# Redesigning a minibinder against cyclic pyranopterin monophosphate synthase

The target is a bacterial cyclic pyranopterin monophosphate synthase, and the binder is a minibinder of 84 residues.

Target sequence: MPNKLSHLDEHGRARMVDVSHKPDTERIAVARGEVRMKKETLELIRAGQIKKGDVLTVAQIAGITASKRTSDLIPLCHPLPLSKIDVELALEDSLPGVVITATAKATGKTGVEMEALTAVSVAALTIYDMAKAAEKTMQIQNIRLVEKHGGQSGDVVNE

Starting binder, the first working design: GEFERLKAQQAELLRKFNAQGGASPADADRMQEIHNKLMEMVKNDKRKRKKLIKMVIEELSKATSPFAIGLALEILENVLALSQ

Computed backbone of the complex, before any changes:
Amino acid sequence: MPNKLSHLDEHGRARMVDVSHKPDTERIAVARGEVRMKKETLELIRAGQIKKGDVLTVAQIAGITASKRTSDLIPLCHPLPLSKIDVELALEDSLPGVVITATAKATGKTGVEMEALTAVSVAALTIYDMAKAAEKTMQIQNIRLVEKHGGQSGDVVNE
Amino acid sequence: GEFERLKAQQAELLRKFNAQGGASPADADRMQEIHNKLMEMVKNDKRKRKKLIKMVIEELSKATSPFAIGLALEILENVLALSQ
């Protein structure tokens, strides 16, 4: 049975909607970070020649998934349902390396800066893991919050 | 075309499953059928594969239900395996 969706067989047939959401206010945070690497490694990623797979897509998924589990990773961080988490990865020749930008939005109580930072961090770890056969000297660097919460907008980016 | 229609239907089901925290038996069967058809359509079509991955990632980015998150991840794993 190729392509079988185990979640549908195990949970979907028996599960009913049992969760209600009570959103408060939208909060937004933008975090950024970098994985610095040799130009040769960057070109392998660009050309899709890393054997473990599509580095940028897998790192994007890892960052998104990790942000939703931030309270599992950061013990004093309370669970916060994200209304949206975007993880963008860009190849940067001048670095050289990959620039990771995560934008987290929450429907709820407070700050989403840890969720954005976690997304960047785990995406960076995923890039390292997938490309480490090509280079063991990559540096994860400059992980930082680049946009503070200033009410409902979030358009100001402070590099 | 049929690809865009099935892709849109999968996205709608993912949003529905996220809102409900699960799937009715009929919707689960429908999702399995849509997934099977989409997998055949993207198996040898890199452009369609990228479009499908992009859509599922967008739904994953908004998902809050463990059921919907897990399902989106399974779909992504299946599609990503085709490119290798």

The structures and every effect on binding described here are computed, the effects from a modelled rating of the interface, and none has been measured in an experiment.

## Helix 3 and the loop that follows it

Step 1 combines G21->E, I57->V and L60->V. In the binder, G21 sits in a loop and only grazes the target's R15 and V17. I57, on helix 3, rests against the target's Q60 and I61. L60, on the same helix, covers the target's I64, while its backbone hydrogen-bonds to K68. The triple mutant underperforms the working design in silico by a wide margin, and the working design stands. The model finds no reliable placement for the variant, so there are no new contacts to read. Two hydrophobic side chains are shortened at once, which may weaken the packing, but the three mutations cannot be separated here.

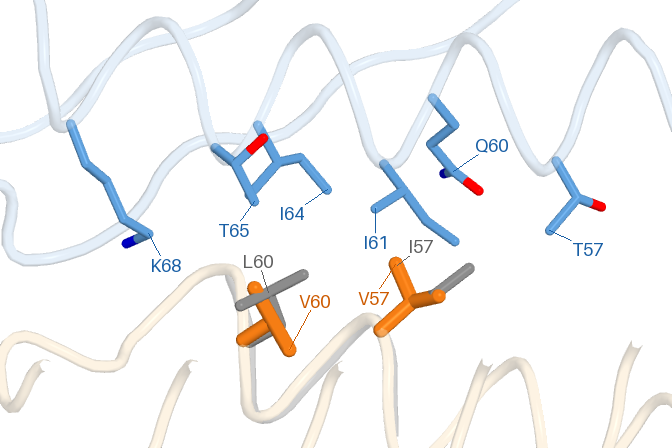
Close-up of L60->V and I57->V with target residues T57, Q60, I61, I64, T65 and K68; the old side chains are gray, the new ones orange and the target's residues blue. Throughout, dashed lines are the polar contacts of just the one model drawn; the text follows the consensus of the predictions, so the two can differ.

Step 2 makes one mutation, T64->N, in the binder loop after helix 3. T64 lies lightly against the target's P81 and L82. The mutant outperforms its parent in silico and becomes the working design. N64 touches the same two residues just as lightly, although the whole pose moves somewhat. These contacts do not explain the gain.

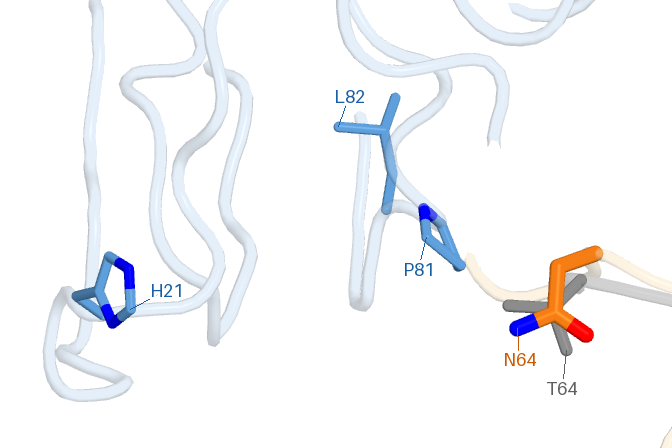
Close-up of T64->N with target residues H21, P81 and L82.

Step 3 pairs I53->V with K62->R, both on helix 3. I53 has slight contact with the target's T57, and K62 lays its side chain along the target's K84. In silico the pair performs about as well as the working design, which is kept. V53 still has its slight contact with T57. R62 still lies along K84, with two positive charges now close together. Since arginine keeps both the charge and the length of lysine, a small effect is unsurprising.

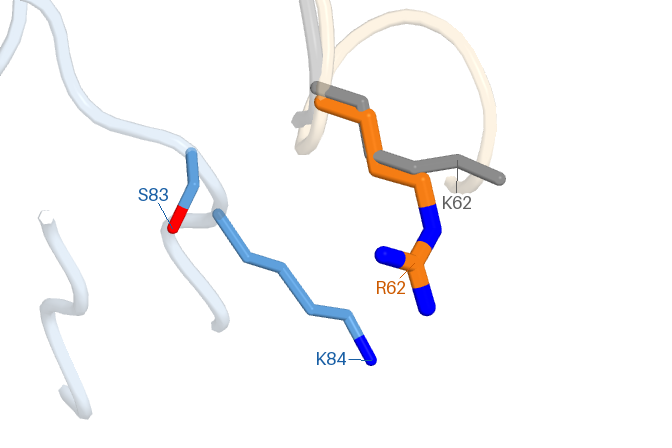
Close-up of K62->R with target residues S83 and K84.

Step 4 tests L60->V by itself. The working design's L60 covers the target's I64, and its backbone hydrogen-bonds to K68. This single mutation underperforms by a large margin in silico, so L60 stays. V60 keeps the backbone hydrogen bond but no longer packs against I64. Elsewhere, the side chain of N64 gains a hydrogen bond to the backbone of the target's L82, which does not rescue the variant. The likely reason is lost hydrophobic contact, because valine is smaller than leucine.

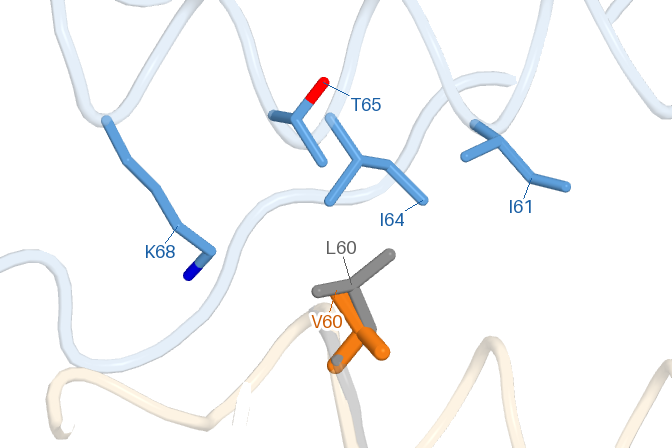
Close-up of L60->V with target residues I61, I64, T65 and K68.

Step 5 returns to position 62 with K62->L, swapping a charged side chain for a hydrophobic one beside the target's K84. The computed result is level with the working design, which does not change. L62 still packs against K84. The site appears to accept either kind of side chain, perhaps because the carbon chain of the target's lysine can lie against both.

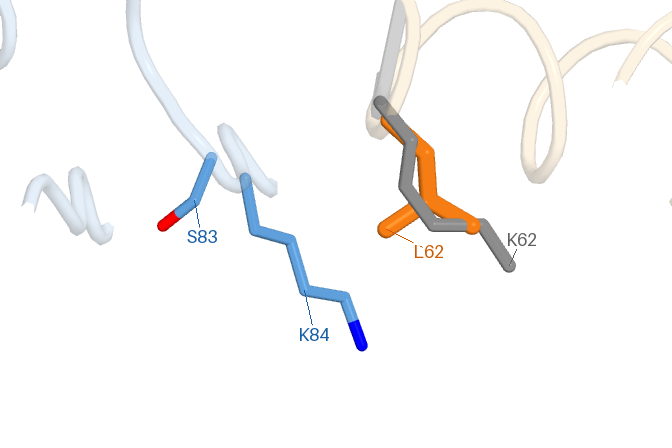
Close-up of K62->L with target residues S83 and K84.

## Helix 4 opposite I61 and T65

Step 6 is L73->F, on the binder's helix 4. In the working design L73 makes only light contact with the target's I61 and T65. The phenylalanine variant underperforms in silico, by a plain rather than a large margin, and is dropped. F73 packs more fully against I61 but loses its touch on T65. The bulk of the aromatic ring may be hard to fit here, even with the added contact.

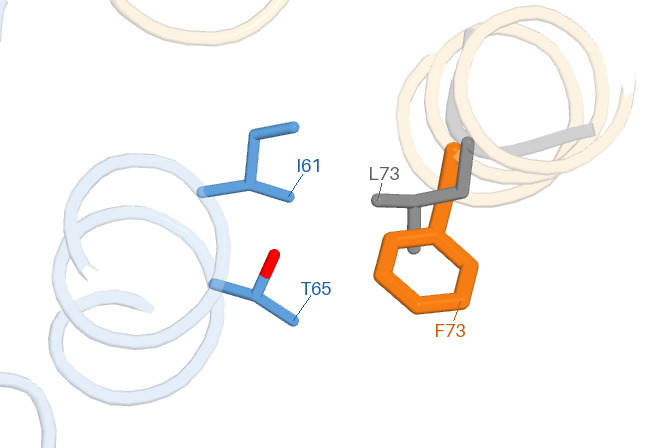
Close-up of L73->F with target residues I61 and T65.

Step 7 joins S61->N to L73->Y. S61, on helix 3, pairs with the target's I85 through a hydrogen bond between the two backbones, and L73 again only brushes I61 and T65. The double mutant falls far behind the working design in the computed ranking and is not carried forward. Its predicted pose is too uncertain to yield contacts. Both new side chains are larger and polar, which may suit these places poorly, but the pair does not show which one matters more.

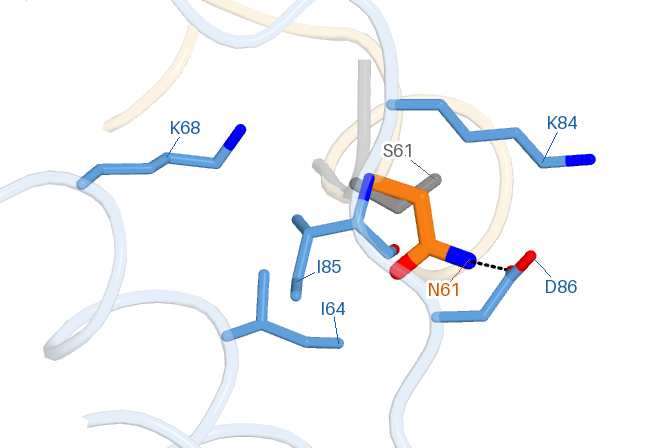
Close-up of S61->N with target residues I64, K68, K84, I85 and D86.

Step 8 combines E58->R, L60->M and L73->F. E58, on helix 3, forms a salt bridge with the target's K84 while sitting near the like-charged D86. L60 covers I64, and L73 lightly meets I61 and T65. Together the three mutations greatly underperform in silico, and the working design remains in place. No trustworthy pose emerges. R58 would replace an attraction to K84 with a likely repulsion, though the other two mutations may contribute as well.

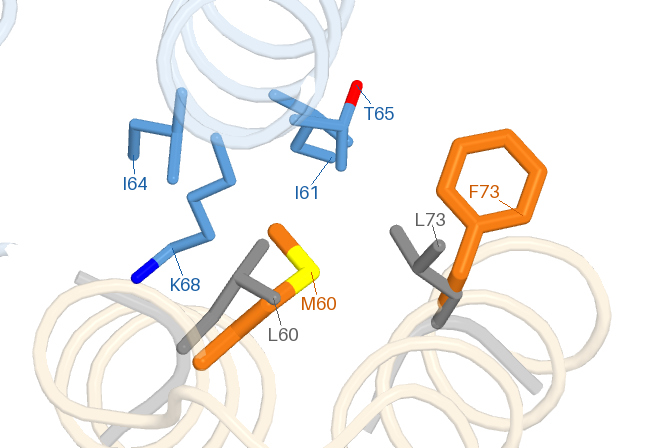
Close-up of L60->M and L73->F with target residues I61, I64, T65 and K68.

## The core of helix 3

Step 9 is L60->I, a change of shape with no change in the number of atoms. As before, L60 packs against the target's I64 and its backbone bonds to K68. The isoleucine variant underperforms by a large margin in silico, so leucine is retained. I60 keeps the backbone bond but loses the packing on I64, while N64 again gains its hydrogen bond to the backbone of L82. Size alone cannot be the reason, so the branching of the side chain probably matters.

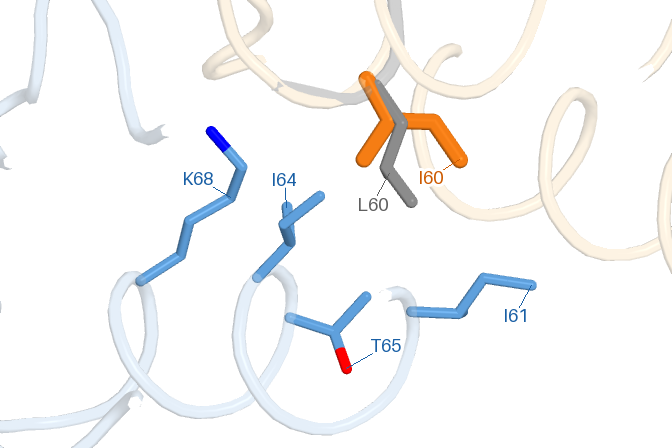
Close-up of L60->I with target residues I61, I64, T65 and K68.

Step 10 brings together I57->F and S61->D. I57 packs against the target's Q60 and I61, and S61 holds the backbone pairing with I85. The double mutant is predicted to be far worse than the working design, which continues unchanged. The model gives no dependable pose. F57 adds bulk and D61 adds a negative charge, and either could disturb the fit, but the two are not tested apart.

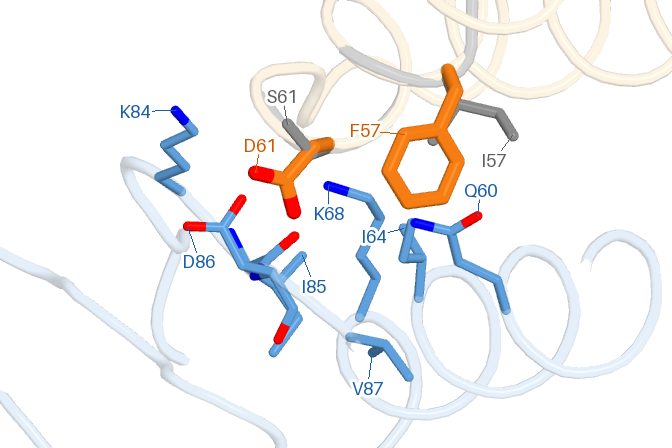
Close-up of S61->D and I57->F, the variant laid onto the earlier design's pose, with target residues Q60, I64, K68, K84, I85, D86 and V87.

Step 11 makes I57->L, L76->A and L80->Y. I57 keeps its place against Q60 and I61. On helix 4, L76 packs against the target's I61, and L80 has glancing contact with T57, V58 and I61. The combination underperforms heavily in silico and is set aside. Again the pose cannot be trusted. Cutting L76 back to alanine probably removes hydrophobic contact with I61, but its share of the loss is unknown.

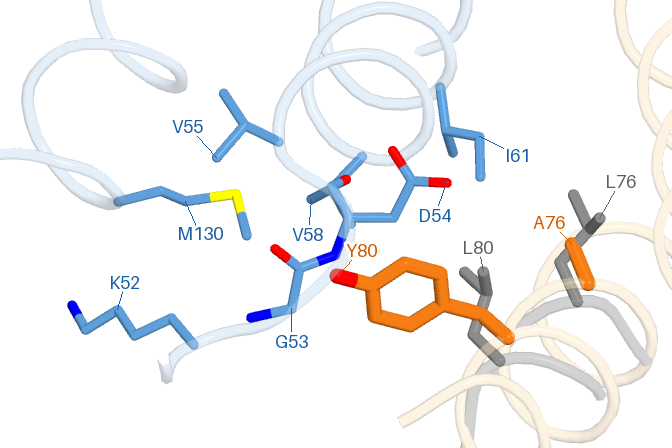
Close-up of L80->Y and L76->A, the variant laid onto the earlier design's pose, with target residues K52, G53, D54, V55, V58, I61 and M130.

Step 12 sets E58->K, L60->F and S61->D side by side on helix 3. They replace the salt bridge partner of K84, the side chain over I64 and the residue paired with I85. The triple mutant falls well short of the working design in silico and is rejected. This time the contacts are visible, in a shifted pose. K58 has no steady partner, and F60 reaches I64, T65 and K68 with its backbone bond intact. D61 keeps the pairing with I85, gains a backbone bond to K68 and forms a salt bridge with K84, but its charge sits near D86. K62 loses its packing on K84. The repulsion between D61 and D86 may hurt, though no single mutation can be blamed.

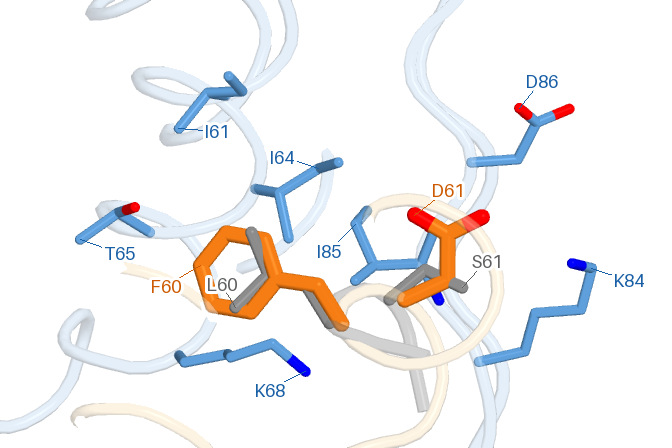
Close-up of S61->D and L60->F with target residues I61, I64, T65, K68, K84, I85 and D86.

## The loop at 63 and 64, and its surroundings

Step 13 pairs A63->V, in the loop after helix 3, with L73->V on helix 4. A63 hydrogen-bonds to the target's K68 through its backbone, and L73 lightly touches I61 and T65. The double mutant outperforms in silico and becomes the working design. V63 and V73 keep the contacts of the residues they replace, and N64 gains a hydrogen bond to the backbone of L82. That bond also appears with V60 and I60, which fare badly, so it cannot be enough by itself. The credit stays shared.

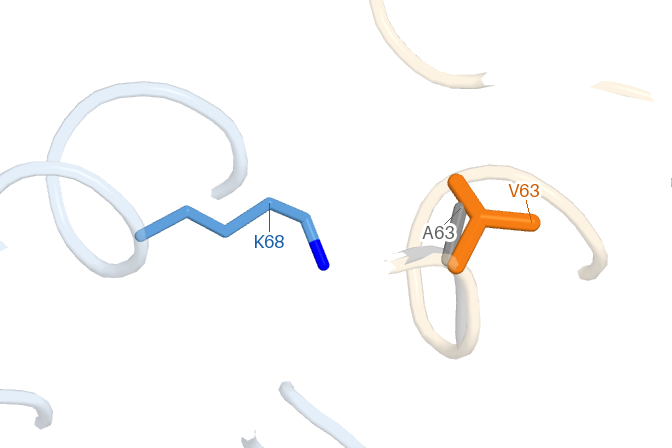
Close-up of A63->V with target residue K68.

Step 14 combines E40->K on helix 2, K62->M on helix 3 and P66->E on helix 4. E40 and P66 have no steady contact with the target, while K62 packs against K84. The triple mutant outperforms its parent in silico and is carried forward as the working design. K40 and E66 still touch nothing steadily, and M62 keeps the packing on K84. The pose shifts, and S61 now packs against I85. M62 removes a positive charge near K84, but so does L62, which brings no gain, so the contacts leave the cause open.

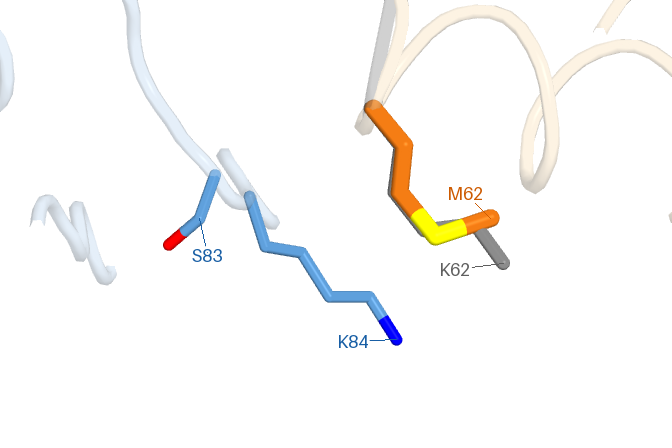
Close-up of K62->M, the old binder laid onto the new pose, with target residues S83 and K84.

## Positions 60 and 61 in the shifted pose

Step 15 is the single mutation S61->I. S61 now packs against the target's K84 and I85 and keeps its backbone pairing with I85. The isoleucine variant underperforms by a large margin in silico, and S61 is retained. I61 holds the pairing and adds contact with D86, but E58 loses its salt bridge with K84 and L60 loses its packing on T65. The larger side chain probably crowds its neighbors.

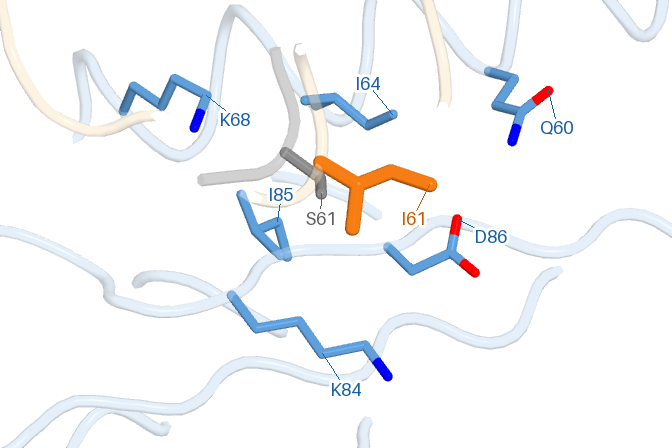
Close-up of S61->I with target residues Q60, I64, K68, K84, I85 and D86.

Step 16 joins M39->K, L60->Y and S61->N. M39, on helix 2, has no steady contact in this pose. L60 packs against I64 and T65, with its backbone bonded to K68, and S61 sits against K84 and I85. The trio is far behind the working design in silico and is discarded. K39 remains without a partner. Y60 packs against I64, T65 and K68, gains a hydrogen bond to T65 and keeps the backbone bond. N61 keeps the pairing and packing with I85 but not the contact with K84. The pose shifts, E58 loses its salt bridge and L80 leaves T57. Larger side chains at 60 and 61 may force these losses, though the mutations come together.

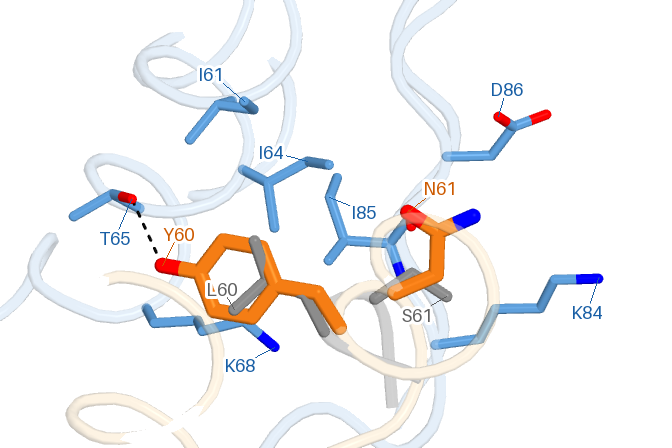
Close-up of S61->N and L60->Y with target residues I61, I64, T65, K68, K84, I85 and D86.

The best design overall is the one from step 14, carrying E40->K, K62->M, A63->V, T64->N, P66->E and L73->V. It outperforms the starting binder by a large margin in silico.

Final binder: GEFERLKAQQAELLRKFNAQGGASPADADRMQEIHNKLMKMVKNDKRKRKKLIKMVIEELSMVNSEFAIGLAVEILENVLALSQ

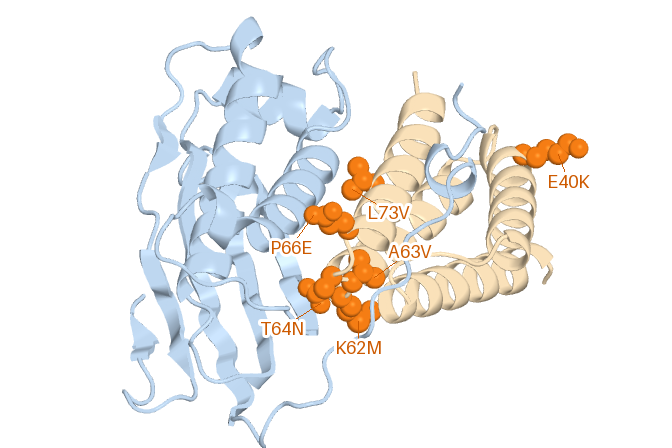
The whole final complex, with the target in pale blue, the binder in pale orange and the side chains that differ from the start as orange spheres.

## What this target wants from a binder

The predictions favor a binder whose helix 3 and following loop meet the target along I61, I64, K68 and the stretch from P81 to I85, with helix 4 in support. Position 60 is the most demanding. It favors leucine over I64 and T65: valine and isoleucine each fail alone, and methionine, phenylalanine and tyrosine fail in company. Position 61 favors a small side chain beside K84 and I85. Isoleucine is clearly disfavored there, while asparagine and aspartate do poorly only in combinations.

Position 58 favors a negative charge facing K84, and position 57 a hydrophobic isoleucine against Q60 and I61, but their replacements were never tested alone. The same doubt covers leucine at 76 and 80. Position 62 is tolerant: lysine, arginine and leucine perform alike, and methionine sits in the best design.

In the loop, asparagine at 64 is favored by itself, and valine at 63 only together with valine at 73. Aromatic side chains at 73 are best avoided, with phenylalanine the clearer case. The predictions also warn against judging a mutation by its contacts alone, since several variants gain a bond or more packing and still underperform.